The target was the phosphate ABC transporter substrate-binding protein from Pseudoalteromonas.

Target sequence: MKNFTKAIFLFSFIIPTSFAQENIWVITQKLSSEIKLSKQEVRQIYLGININLTDTITSSATTLSSSHQIRSIFNAQVIGLTESRLQSYWAHMRFSGRTKPPKEYPTINSLLKHLEATKGSIGYVPADTELPDNLIVIYPEN

Starting binder, an 82-residue minibinder: SDDDEDKRKFKLEATKFLKKLLEEEKAAHKANAKALKEAAKNTDNKKLKSLYEFFADANEARVKELKEDIKEASEQIKELEQ

Predicted structure:
């Protein structure tokens, strides 16, 4: 009886998803000047507060599909929110008419293809990813 | 200009809501850690006790990370309110 009760309590408590030990790179197309973003700036972009990367190029966020493991890791490590709370953020913010969620891609390759084709688009990949020559790491800063 | 002020107000609203959600995340991890520490006290199984303590520590590490994220959000809110 004691052990059965303890097992029920443990099931009620969610193990943190941040146990995944993958480093994440935030990346964008190479521009005329070196660009590095703070964690806070990346978070703002992914929450729909775009920034100017140059005088003429404004950031636009991309993400992986909601089922992709790397998305859960990125959300927890960089944004700081679980998927459910991030969905609550977007449910709230949709009424502003001022912003929309990042565009979703089903695979890392499809996300990379978009980043190569679209100046100002921002994406994320595992840190061990082989990048095309025209993409650069903008976070972490070091 | 009115457009710059409107953008500032929107960014302020979004950052305040983000901070609220980060505080909810922190509270959830803090509650998880507390419950896991209690479960560890209530078991005689040495391996299960160690597992509970490991996950409690992982939740506390997450609390520490979220405290920094909340601090950064708070600093940005102060900047935007000026």
């Amino acid at each position: 009886m004691k052990n059965f009760t303890k097992a029920i309590f443990l099931f009620s408590f969610i193990i943190p998803t941040s146990f995944a030990q993958e480093n994440i790179w935030v990346i964008t197309q190479k521009l005329s000047s070196e660009i590095k973003l703070s964690k806070q700036e990346v978070r703002q972009i992914y929450l729909g507060i775009n920034i100017n990367l140059t005088d003429t190029i404004t950031s636009s966020a991309t993400t992986l599909s909601s089922s992709h493991q790397i998305r859960s890791i990125f959300n927890a490590q960089v944004i700081g929110l679980t998927e459910s709370r991030l969905q609550s953020y977007w449910a709230h913010m949709r009424f502003s008419g001022r912003t929309k969620p990042p565009k979703e891609y089903p695979t890392i390759n499809s996300l990379l293809k978009h980043l190569e084709a679209t100046k100002g688009s921002i994406g994320y990949v595992p840190a061990d990813t082989e990048l095309p020559d025209n993409l650069i790491v903008i976070y972490p800063e070091n | 200009s009115d457009d710059d002020e409107d953008k500032r107000k929107f960014k302020l609203e979004a950052t305040k809501f983000l901070k609220k959600l980060l505080e909810e995340e922190k509270a959830a991890h803090k509650a998880n850690a507390k419950a896991l520490k209690e479960a560890a006290k209530n078991t005689d199984n040495k391996k299960l006790k160690s597992l509970y303590e490991f996950f409690a520590d992982a939740n506390e590490a997450r609390v520490k990370e979220l405290k920094e994220d909340i601090k950064e959000a708070s600093e940005q809110i102060k900047e935007l309110e000026q």

All structures and binding changes described here were predicted by a computational model, and none was measured.

The first candidate carried L21T in helix 1 of the binder, where the leucine had packed against target L81 and Y89. If tested, it should come out far behind the starting design. The model could no longer place the binder with confidence. Threonine is shorter, more polar and less suited to a helix, so it probably failed to cover this hydrophobic patch. The starting design remained the template, the best design so far and the base for further mutations.

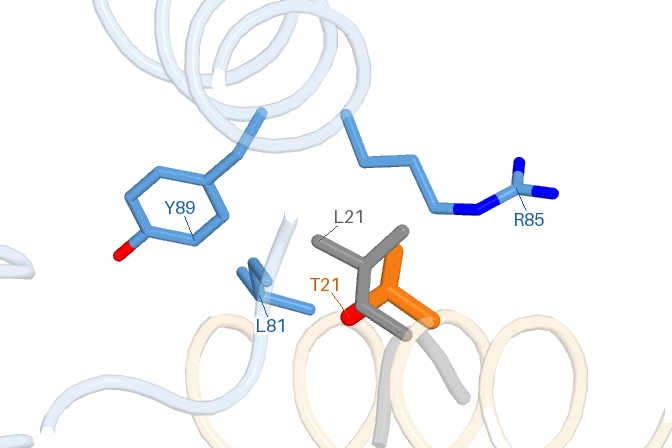
L21T beside target L81, R85 and Y89, with the old side chain in gray, the new one in orange and target residues in blue. These views use one predicted model apiece and draw its polar contacts as dashes; the discussion ignores those that don't recur across predictions.

E24I, one turn along, replaced a glutamate that lay against target R85 and formed a salt bridge with it. The predicted stability of the complex was about the same, and the mutation was not kept. Isoleucine still packed on R85, while the salt bridge disappeared, as did a hydrogen bond from binder K11 to target Q44. Neither seemed essential.

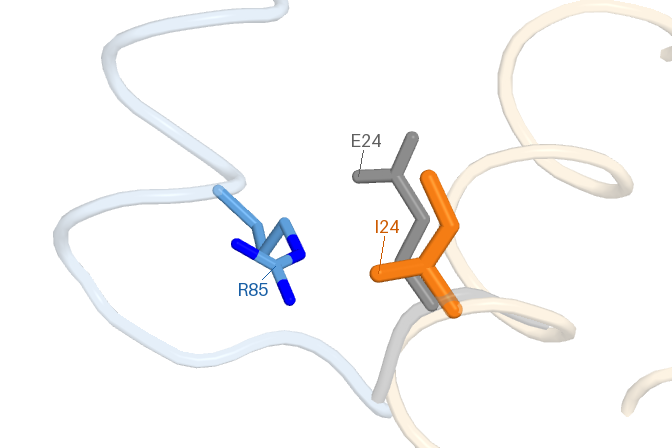
E24I beside target R85.

L21Y/E72R changed the leucine on target L81 and Y89 together with a helix 2 glutamate that paired with target R43. The pair greatly weakened the predicted interaction and was dropped. No reliable binding mode emerged. Tyrosine may have crowded position 21, and the new arginine may have repelled R43, but their effects could not be separated.

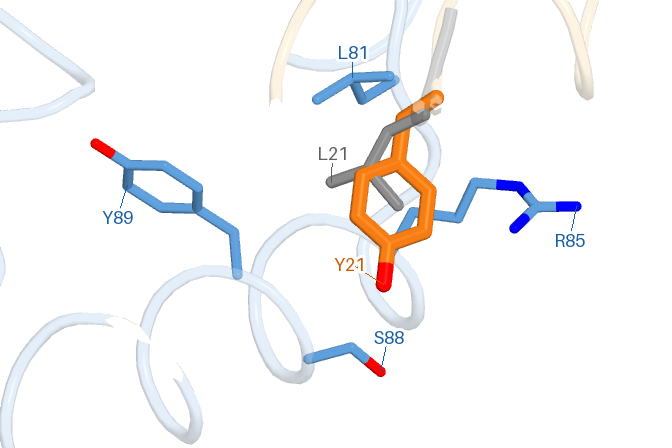
L21Y among target L81, R85, S88 and Y89.

A58N altered a helix 2 alanine that rested on target F19. This candidate would be expected to finish level with the template, which stayed as it was. Asparagine kept the F19 contact, suggesting room for a somewhat larger, polar side chain. The bond from binder K11 to target Q44 again vanished at no evident cost.

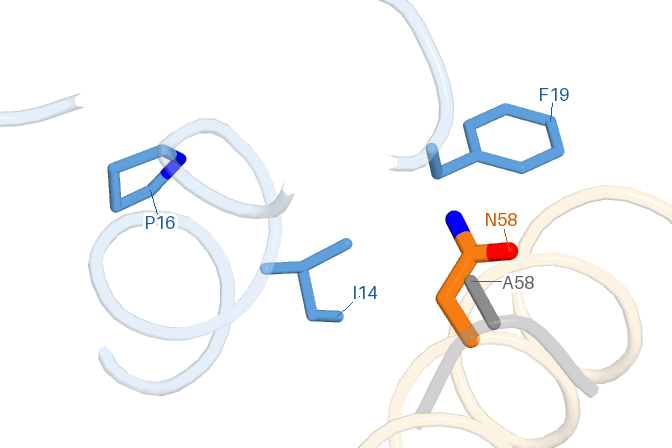
A58N near target I14, P16 and F19.

E24K reversed the charge of the glutamate paired with target R85. In the model, the complex was about as stable as before, and the template stood. Lysine packed against R85 without a salt bridge. With glutamate, isoleucine and lysine all tolerated, charge appeared to matter little here, perhaps because water screens it.

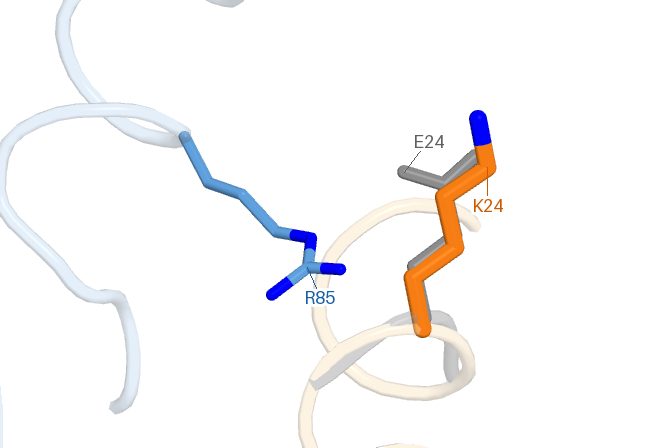
E24K next to target R85.

E13M replaced a helix 1 glutamate that only grazed target H92. It left the predicted interaction essentially alone and was not carried forward. Methionine settled against target M93, a chemically suitable partner, but the contact was probably too peripheral to count.

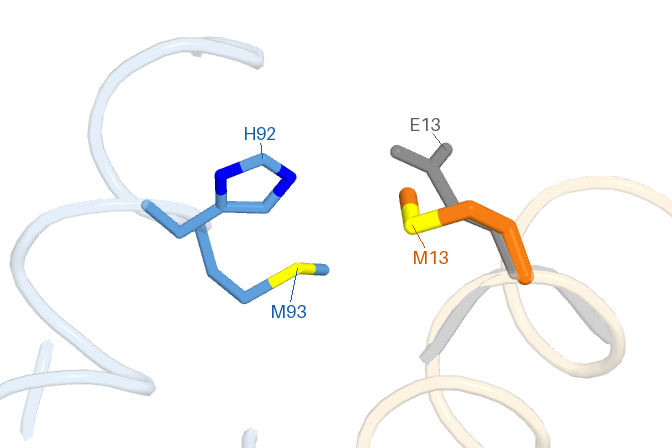
E13M near target H92 and M93.

F10M/D69E changed a helix 1 phenylalanine packed on target M93, R98 and T99, and a helix 2 aspartate that formed salt bridges with target K39 and R43. On testing, it should fall far behind the template, so neither mutation was kept. The model found no dependable arrangement of the two proteins. Losing a rigid aromatic ring was a plausible cause, although the longer acid could also have disturbed its surroundings.

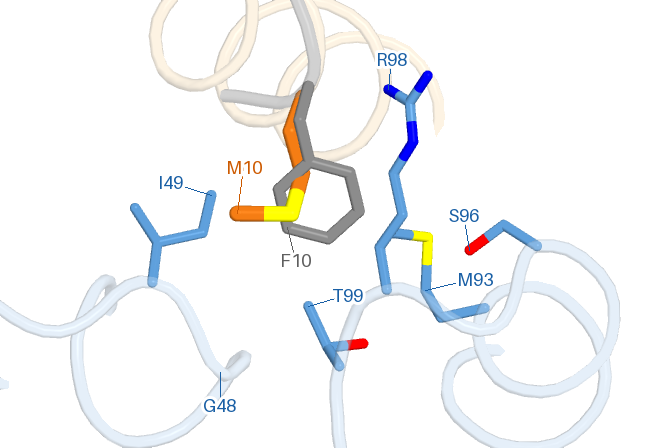
F10M among target G48, I49, M93, S96, R98 and T99.

N32R lengthened a helix 1 residue that had brushed target I14. The computed stability hardly moved, and the template was retained. Arginine made no lasting contact with the target, whose nearby hydrophobic residues offered little to a charged group.

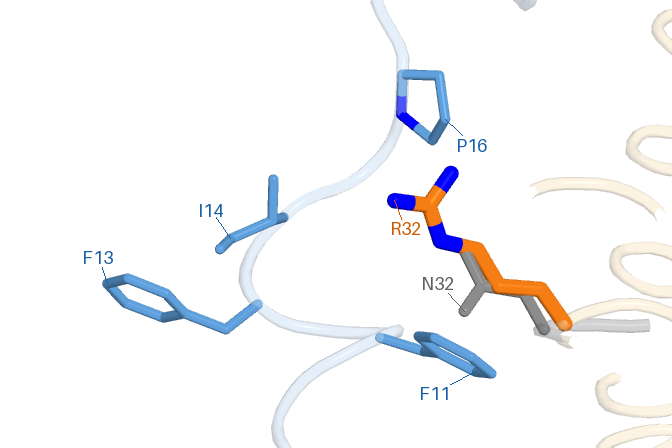
N32R near target F11, F13, I14 and P16.

Y52R replaced a helix 2 tyrosine that had no consistent contact with the target. It had no real effect on the predicted interaction and was set aside. The arginine found no partner either, as fits a position outside the interface.

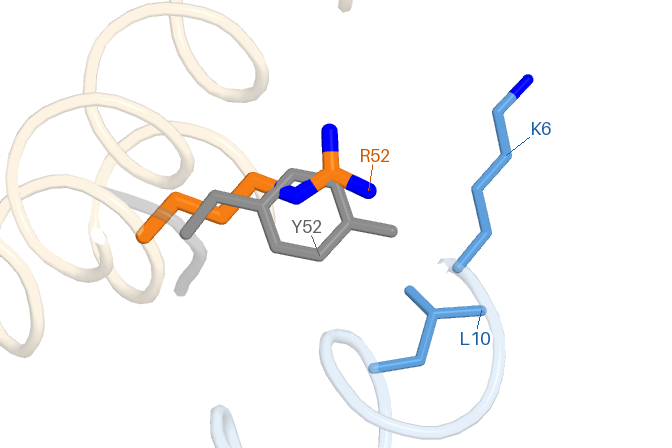
Y52R with target K6 and L10.

L21F put an aromatic ring in place of the leucine on target L81 and Y89. It would be expected to trail the template and was not adopted. Phenylalanine kept both contacts and also reached target R85 and S88, while binder E13 and F17 gained contact with target M93. However, binder K11 lost its bond to target Q44, and binder E72 its salt bridge to target R43. The ring may have nudged the binder out of its preferred seat. Together with L21T, this suggested that the site needed a hydrophobic side chain of about leucine's size.

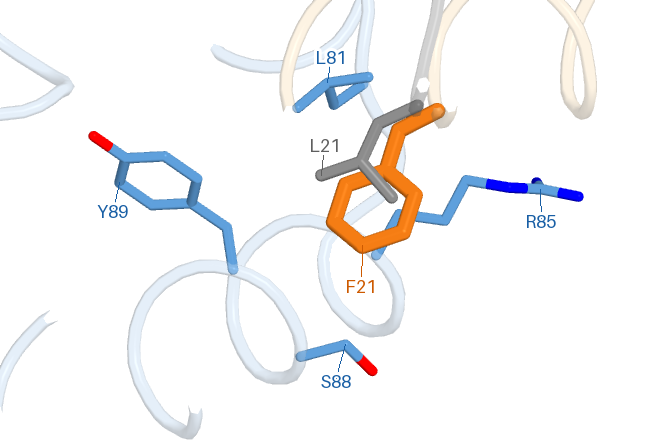
L21F among target L81, R85, S88 and Y89.

L18Y changed the helix 1 leucine that packed on target R43, L47 and L81. It stabilized the predicted complex and became the new template. Tyrosine kept that packing, extended it to target I79, and formed hydrogen bonds with R43 and the backbone of I79. Elsewhere, binder A14 came to rest on target M93, while links were lost from binder K11 to target Q44, binder R62 to the backbone of target A76, and binder D69 to target K39. The likely advantage was that tyrosine suited both sides of a mixed pocket, with its ring against the hydrophobic residues and its hydroxyl reaching polar partners.

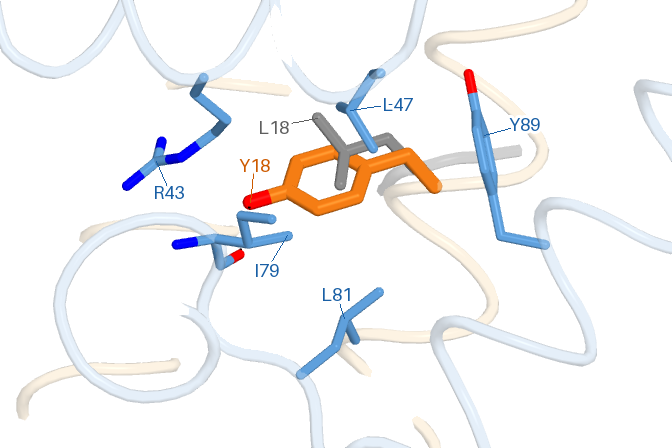
L18Y among target R43, L47, I79, L81 and Y89.

F17E/H29L, built on the L18Y template, changed two helix 1 residues: a phenylalanine on target Y89 and H92, and a histidine on target P16. The pair left the predicted interaction much as it was and was not kept. Glutamate still packed on Y89 and H92, suggesting that a ring was unnecessary, whereas leucine made no stable contact. Binder F10 and E13 gained packing, while binder A14, E24 and E25 each gave up some contact, so gains and losses may have balanced.

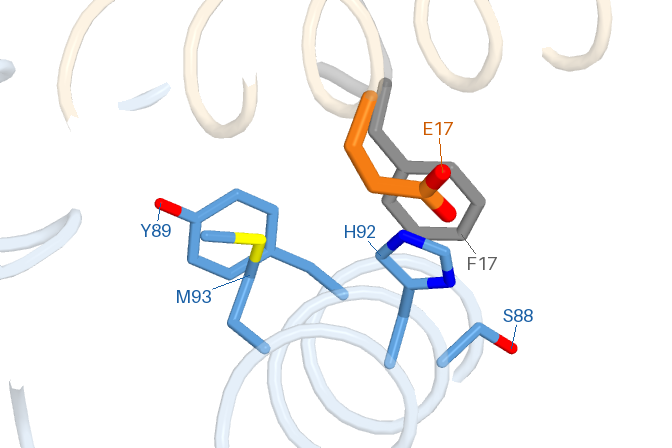
F17E beside target S88, Y89, H92 and M93.

F17E/N45S combined the same replacement of the ring on target Y89 and H92 with a mutation in a binder loop that had no persistent target contact. If tested, it should come out even with the template, which was unchanged. E17 again held both contacts, binder E13 picked up target M93, and S45 remained uninvolved. Position 17 looked tolerant of an acid, with no sign of benefit in this pairing.

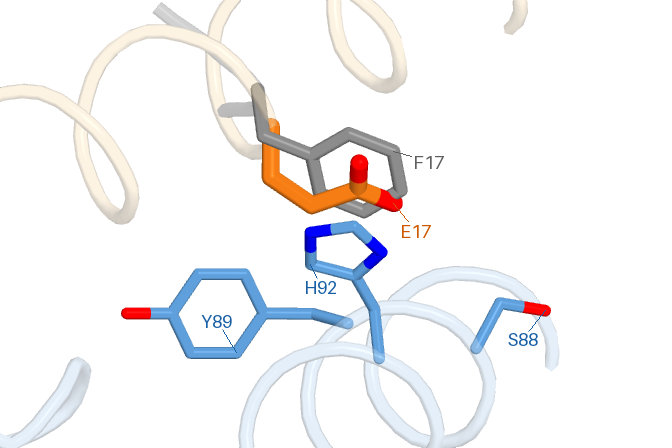
F17E near target S88, Y89 and H92.

K9E reversed the charge of a helix 1 lysine that did not engage the target. The modelled complex was about equally stable, and the mutation was left out. Glutamate also stayed clear of the target, which probably explained the indifference to charge.

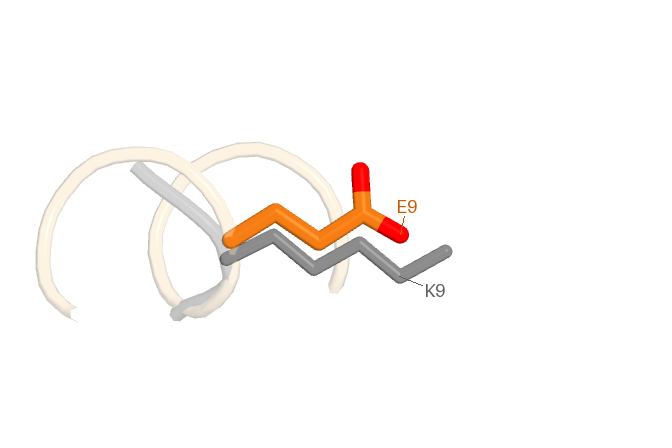
K9E, with no target residue close enough to be drawn.

D6E/H29L lengthened a helix 1 aspartate that just reached target R98 and replaced the histidine on target P16. It made little difference to the predicted interaction, and the template stayed. The longer acid formed a salt bridge with R98, but L29 again lacked a firm contact. Binder E24 lost its packing on target R85, and binder E25 lost its packing and backbone bond with target T82. The new salt bridge may have been too exposed to add much, or these losses may have offset it.

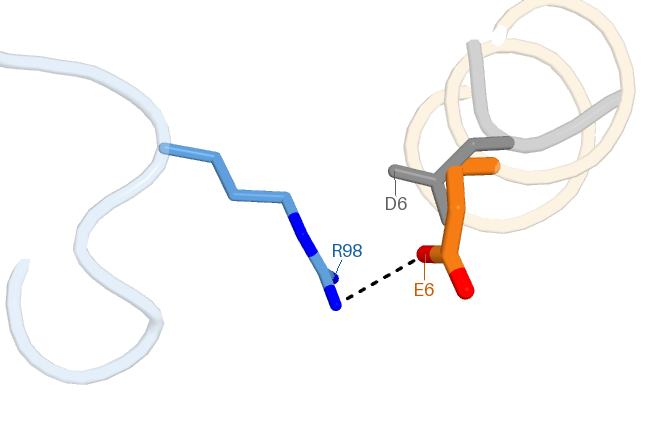
D6E beside target R98.

F17E/L66A replaced the phenylalanine on target Y89 and H92 and shortened a helix 2 leucine that by then only skimmed target G80. This candidate should come out ahead of the template if tested, and both mutations were carried forward alongside L18Y. E17 kept its packing, and A66 had no regular target contact. Binder E13 gained target M93 and binder A14 gained target Y89, while binder R62 lost its bond to the backbone of target G80. Since the other F17E candidates had been neutral, L66A or the combination may have let helix 1 settle better. L66A was never tried alone, however, and the contacts did not clearly explain the gain.

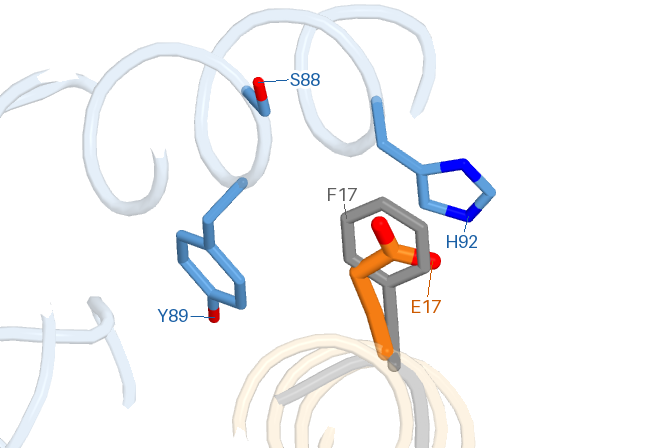
F17E with target S88, Y89 and H92.

E24N/E25F changed neighboring helix 1 glutamates that both packed on target R85 and formed salt bridges with it. E25 also packed on target L81 and T82 and hydrogen-bonded to the side chain and backbone of T82. The pair strongly destabilized the predicted complex and was discarded. N24 scarcely reached R85, and F25 kept only its packing on that residue. Binder A14 lost target Y89 and binder L21 lost target R85, while binder N59 met target I14, hinting at a shifted binder. The earlier tolerance at position 24 made F25 the likelier cause, though this candidate did not isolate it.

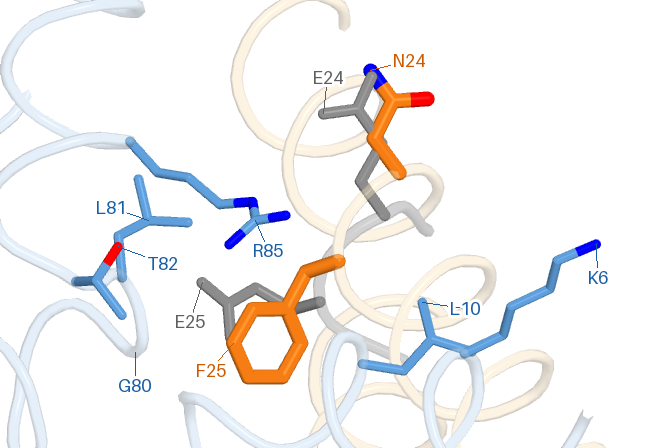
E24N/E25F near target K6, L10, G80, L81, T82 and R85.

E25Y alone replaced the glutamate that bound target T82 and R85 and packed on target L81. It weakened the predicted interaction and was not kept. Tyrosine packed on T82 and R85 but reproduced neither the hydrogen bonds nor the salt bridge. Binder L22 gained contact with target L81, and binder E24 lost its packing on R85. The missing polar bonds, the bulk of the ring, or both could have been responsible.

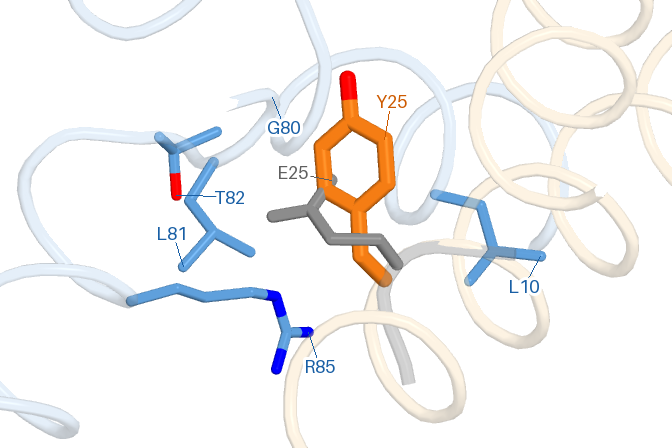
E25Y near target L10, G80, L81, T82 and R85.

D3E/E25G changed an aspartate in faint contact with target R98 and removed the side chain that engaged target L81, T82 and R85. It would be expected to finish level with the template, which was retained. E3 made no steady contact, and G25 hardly reached R85. Binder E24 also lost its hold on R85, and binder A14 its packing on target Y89. Unless D3E compensated in some unseen way, the polar bonds of E25 were dispensable, and the aromatic replacements more likely suffered from their bulk.

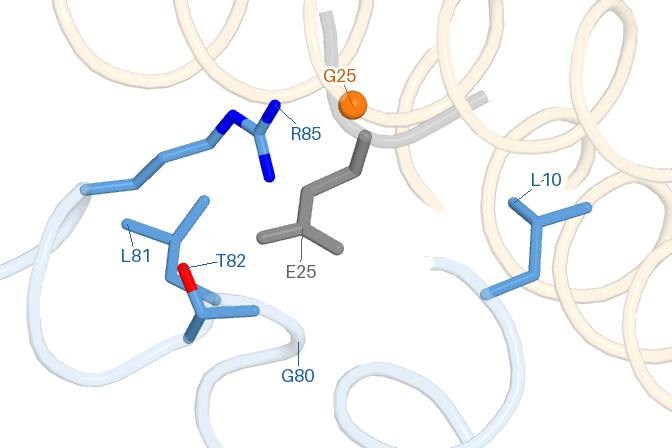
E25G near target L10, G80, L81, T82 and R85.

The best design overall was F17E/L18Y/L66A, which had a confidently modelled interface and was predicted to bind far better than the starting design.

Final binder: SDDDEDKRKFKLEATKEYKKLLEEEKAAHKANAKALKEAAKNTDNKKLKSLYEFFADANEARVKEAKEDIKEASEQIKELEQ

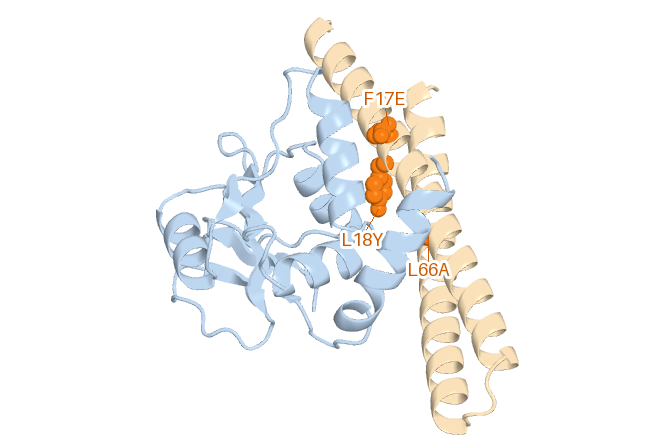
The whole final complex, with the target in pale blue, the binder in pale orange and the side chains that differ from the start as orange spheres.

The predictions favored an interface carried mainly by binder helix 1. Position 18 did best with tyrosine, packing on target L47, I79 and L81 while hydrogen-bonding to target R43 and the I79 backbone. Position 21 preferred leucine against target L81 and Y89, and both a smaller polar residue and a larger ring fared worse. Binder F10, lying across target I49, M93 and R98, and the acids D69 and E72, facing target R43, looked worth keeping, although they were only changed in paired mutations. Binder F54, F55 and A58 covered target F19, but the two phenylalanines were never varied.

Glutamate at binder position 17 and alanine at 66 were favored as a pair. Position 25 accepted glutamate or, alongside D3E, glycine, while position 24 tolerated acidic, basic and hydrophobic side chains. New contacts at the edge, such as those to target R98 from position 6 or target M93 from position 13, brought no clear predicted gain. The clearest things to avoid were shrinking or enlarging the leucine at 21 and placing an aromatic ring at 25.